Scientist: What surface does this minibinder cover? The target is a cyanophage baseplate Pam3 plug gp18 domain-containing protein from Fusobacteriaceae.

Its sequence is: MLLTKIKLNKRLIPSKIELIIQDEIFYLGFTYNLYDERVYIDLYDKNDNLLQGQEPVILSMPLWSRFQFDVAGNIKKGFPKALIIPNFADSSRVDNINFSNISDVELYIQELVLNE

The 89-residue starting binder is: MSKAEKMLEELENLDLEGYTEDEKALIEILKMVARSMEEFIEDFENADDEEQAELAKMFKAVRKALKRQFDSNFPDSEKMQKLKRIILN

Colleague: Binder helices 2 and 3 cover a largely hydrophobic patch, including the target's strand residues L83, I85 and Y108 and loop residues M61 and F69. All structures and binding effects here are computed, not measured.

Scientist: Is the S36A/F59W binder a weaker or stronger partner?

Colleague: Far weaker, by prediction. Binder S36 originally hydrogen-bonds to the target's S60 backbone, and both mutated positions touch target M61. The variant has no reliable pose. Losing the hydroxyl or adding tryptophan's bulk could be responsible.

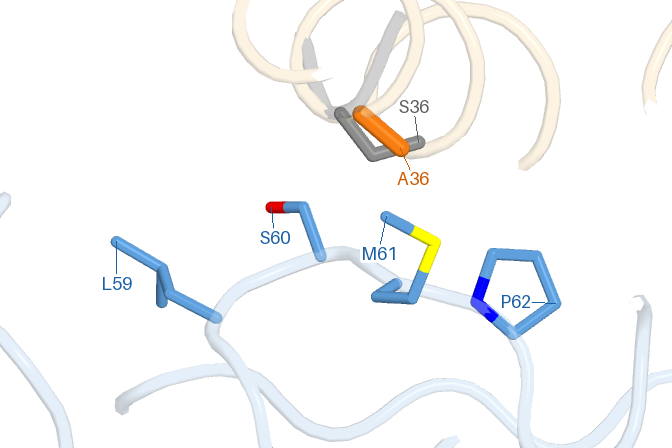
S36A near target L59, S60, M61 and P62, with the old side chain gray, the new one orange and target residues blue. Here and below, any dashes link polar atoms that lie close in one sampled model; the text follows the consensus of the predictions, so the two can differ.

Scientist: Does L26S make the starting binder stickier?

Colleague: No, it is predicted to be less sticky, with no dependable placement. The leucine only grazes target Q110, so it may matter for the binder's own packing, which a small polar serine would support poorly.

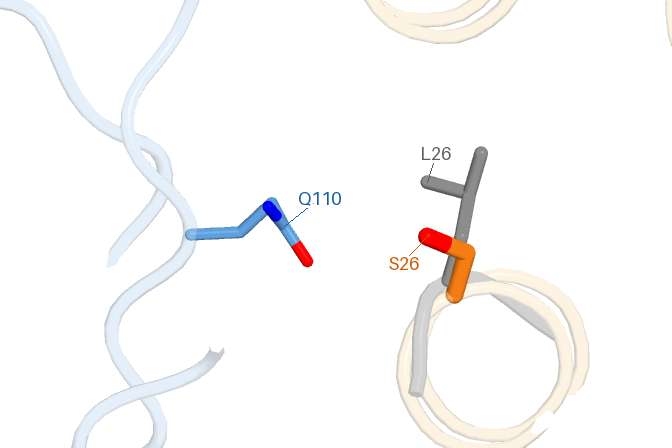
L26S beside target Q110.

Scientist: How would you sum up L55A/F59M/V62F?

Colleague: A large predicted decline. Binder V62 normally nestles against target F69 and L83, while binder F59 meets target M61 and L55 has no consistent partner. Phenylalanine might overcrowd position 62, but the pose is uncertain and any of the three could contribute.

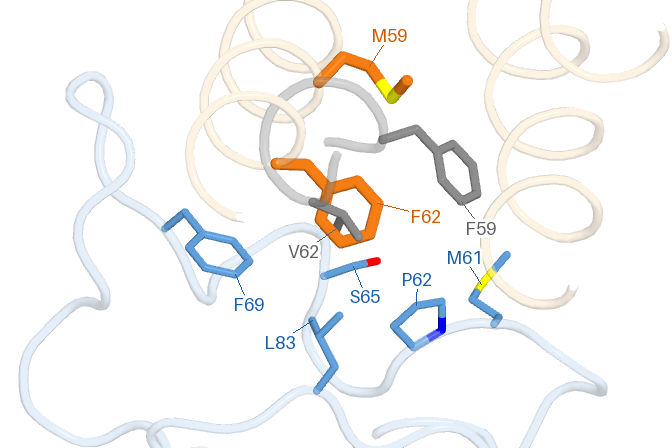
V62F and F59M with target M61, P62, S65, F69 and L83.

Scientist: Would E54D disrupt binding?

Colleague: No, modelled binding looks undisturbed. Glutamate only brushes target R66, and the shorter aspartate has no lasting contact, so there seems little to lose. The starting binder remains the best design so far.

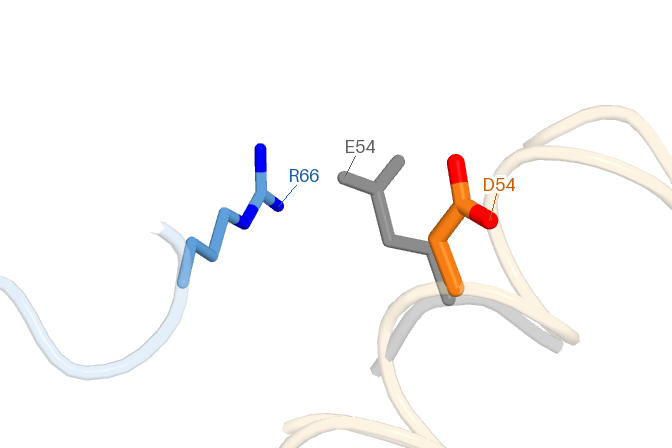
E54D near target R66.

Scientist: Is S36G/R68K weaker or stronger?

Colleague: Stronger in the prediction, so both carry forward. Glycine gives up the hydrogen bond to target S60. Lysine keeps arginine's bonds to the target's A72 backbone and N74, but drops the one to G73. Elsewhere, binder F59 shifts from target M61 to P62, and binder N73 reaches target M1. The interface may settle better overall, though neither mutation can be credited alone.

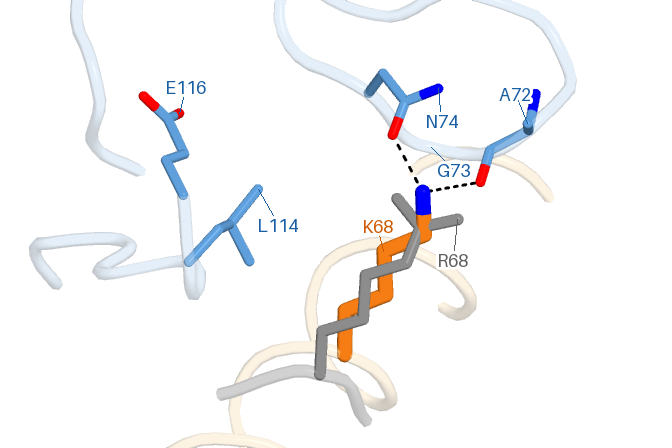
R68K with target A72, G73 and N74.

Scientist: Does adding D22E make it stickier?

Colleague: Yes, predicted stickier, and it is kept. Aspartate bonds to the target's M1 backbone, whereas the longer glutamate holds no regular contact. Binder E21 takes over that bond and binder E28 also meets M1, so the benefit may be indirect.

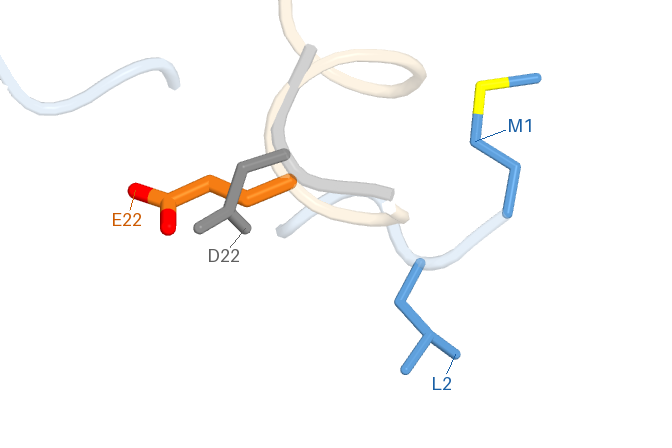
D22E near target M1 and L2.

Scientist: What comes of G18D/A25G/M32L?

Colleague: Improvement, as computed, making this the best design so far. Binder loop position 18 has no stable target contact either way, glycine 25 loosens contact with target L3, and leucine 32 covers target I85, N87 and Y108 just as methionine does. Binder E28 gains a salt bridge to target K5, and E22 replaces E21 in bonding to target M1. Which mutation helps is unresolved.

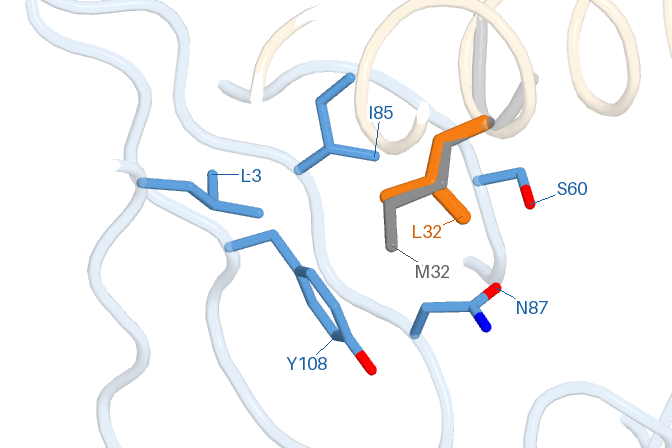
M32L with target I85, N87 and Y108.

Scientist: Would L26V/M58T/Q69L disrupt binding?

Colleague: Yes, predicted binding suffers, and the binder sits differently. Position 26 loses target Q110. Position 58 leaves target P62, S65 and R66 and only skims Y108. Position 69 trades target L112 and a backbone bond to V113 for glancing contacts with P62 and S65. With the whole pose changed, no single cause stands out.

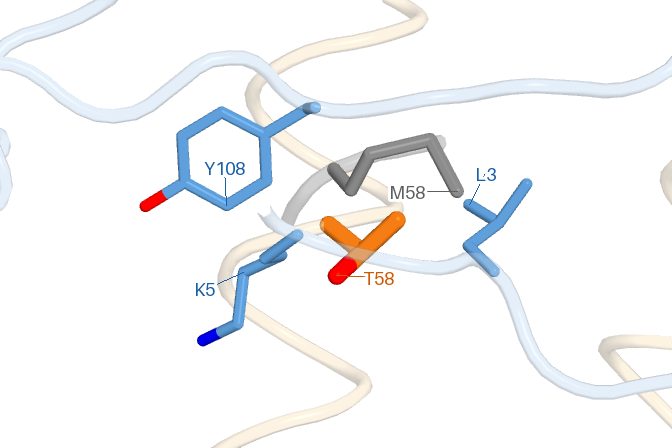
M58T near target L3, K5 and Y108, with the old binder laid onto the new pose.

Scientist: Does L55N give a weaker or stronger partner?

Colleague: Apparently neither, by prediction, so leucine stays. It now rests against target M61, which the polar asparagine hardly reaches. That hydrophobic contact seems dispensable.

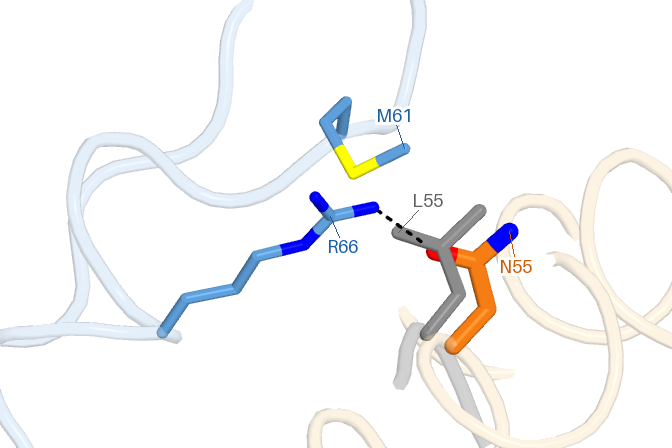
L55N with target M61 and R66.

Scientist: Is the binder stickier with L26Y?

Colleague: No, it is expected to be much less sticky. Leucine lies against target Q110, while tyrosine yields no trustworthy pose. Its large, rigid ring may not fit leucine's space.

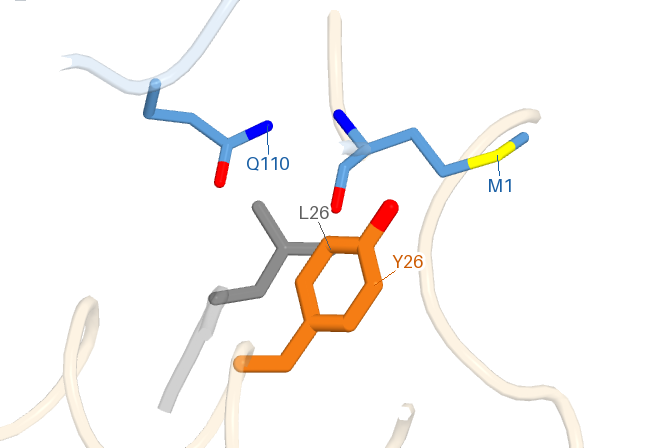
L26Y near target M1 and Q110.

Scientist: Briefly, what is the effect of R35L/F59Y?

Colleague: Essentially none is predicted, and neither is kept. Leucine loses arginine's hydrogen bond to the target's S91 backbone. Tyrosine keeps target P62, leaves M61 and bonds to the S60 backbone. A loss and a gain might cancel, or both might be minor.

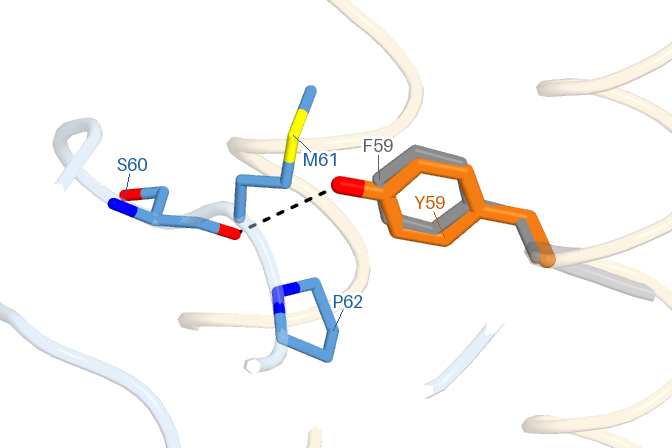
F59Y with target S60, M61 and P62.

Scientist: Would E22D/L26F/A61D disturb binding?

Colleague: Yes, modelled binding weakens. Binder D22 touches target M1 without the backbone bond, F26 retains target Q110, and D61 brings a charge against the target's hydrophobic F69. Binder M58 and F59 also lose target P62. Several of these changes could be costly.

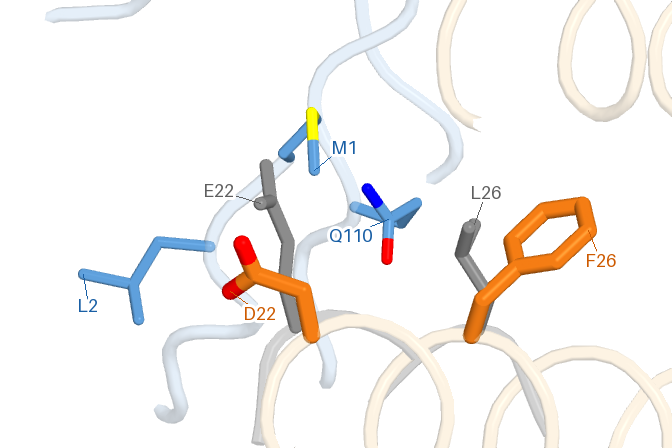
E22D and L26F with target M1, L2 and Q110.

Scientist: Is the V62E variant weaker or stronger?

Colleague: Far weaker, the prediction says. Valine sits against target F69 and L83, whereas glutamate only grazes P62 and F69. Binder F40 also loses target I58 and M61. A carboxylate probably cannot shed its water comfortably on this greasy patch.

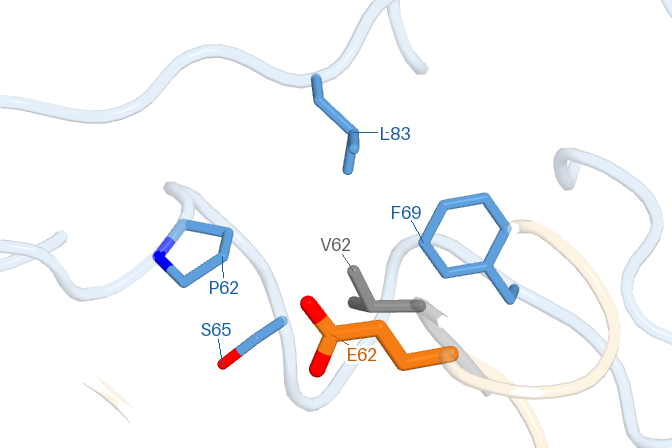
V62E with target P62, S65, F69 and L83.

Scientist: Does Q69L alone make the binder stickier?

Colleague: Yes, computed to be stickier, and it joins the best design so far. Glutamine touches target L112 and bonds to the V113 backbone. Leucine gives up that bond but contacts target M1, Q110, L112 and V113, while binder S72 gains target L114 and a backbone bond to N115. Broader nonpolar packing seems to outweigh the lost bond. This suggests the earlier triple's decline comes from L26V, M58T or the combination.

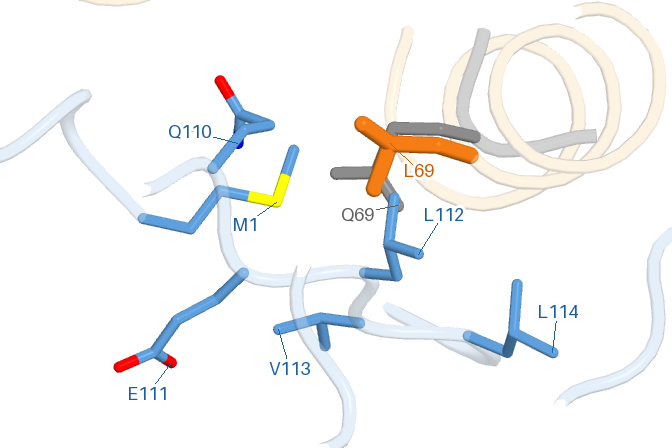
Q69L with target M1, Q110, L112 and V113.

Scientist: What is the short verdict on R35Q?

Colleague: A steep predicted decline. Arginine bonds to the target's S91 backbone, and the shorter, neutral glutamine leaves no convincing pose. Yet R35L/F59Y loses that bond without apparent cost in an earlier background, so the bond alone doesn't explain this.

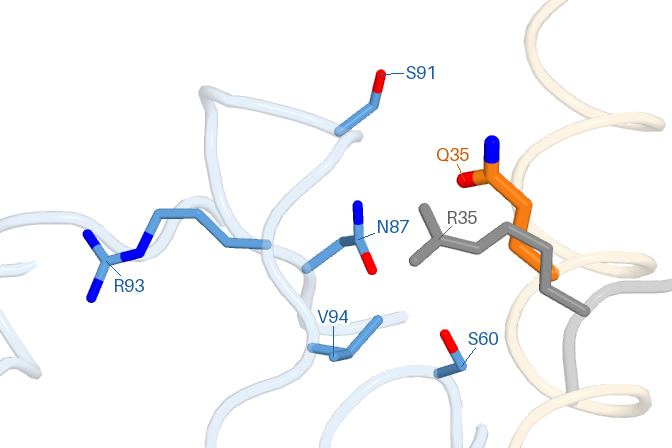
R35Q near target S60, N87 and S91, with the variant laid onto the earlier design's pose.

Scientist: Would L26V by itself disrupt binding?

Colleague: Yes, severely, as modelled. Contact with target Q110 disappears and the binder adopts another pose. Valine is hydrophobic too, but shorter and branched nearer the backbone, so leucine's shape probably matters.

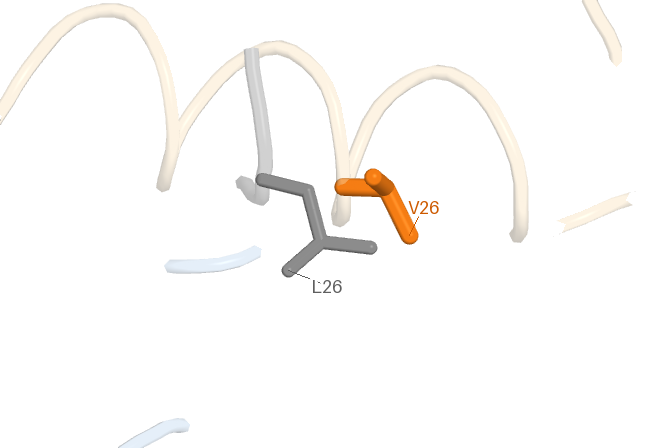
L26V, with the old binder laid onto the new pose and no target residue close enough to draw.

Scientist: Is L26M/R35E/S72A a weaker or stronger partner?

Colleague: Much weaker, by prediction. Methionine loses target Q110, glutamate bonds to target S60 and N87 instead of S91, and alanine gives up target L114 and N115, merely brushing V113. The new hydrogen bonds apparently don't compensate, though the individual effects can't be separated.

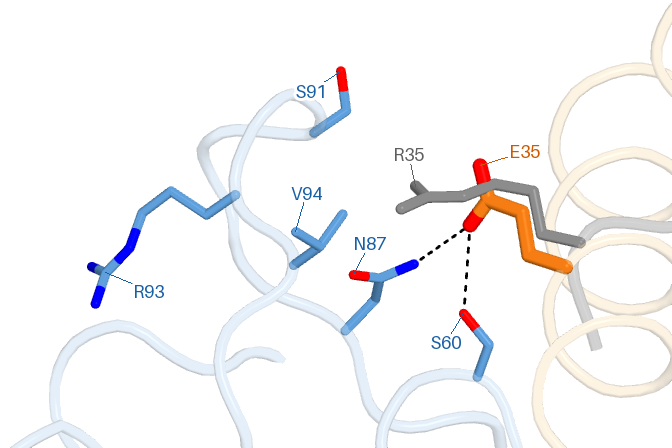
R35E with target S60, N87, S91, R93 and V94.

Scientist: Which design is best overall?

Colleague: The one carrying G18D/D22E/A25G/M32L/S36G/R68K/Q69L. It is predicted to bind far better than the start, with a confidently modelled interface.

Its sequence is: MSKAEKMLEELENLDLEDYTEEEKGLIEILKLVARGMEEFIEDFENADDEEQAELAKMFKAVRKALKKLFDSNFPDSEKMQKLKRIILN

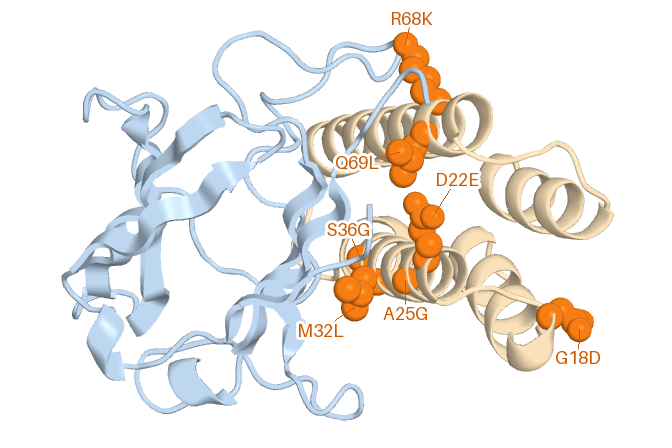
The final complex, with the target pale blue, the binder pale orange and side chains that differ from the start as orange spheres.

Scientist: So what does this target want from a binder?

Colleague: The predictions favor well-fitted aliphatic side chains: valine at 62 against target F69 and L83, leucine at 69 against target L112 and V113, and leucine at 26 beside target Q110. Leucine or methionine at 32 covers target I85 and Y108. Around these, the favored design makes polar links from binder E22, E28, R35, K68 and S72 to target M1, K5, S91, N74 and N115, respectively. Binder positions 54 and 55 tolerate the mutations tried.

The predictions argue against an acidic residue at 62, glutamine at 35, and replacing L26, since every design that changes it fares worse, even when the replacement is hydrophobic.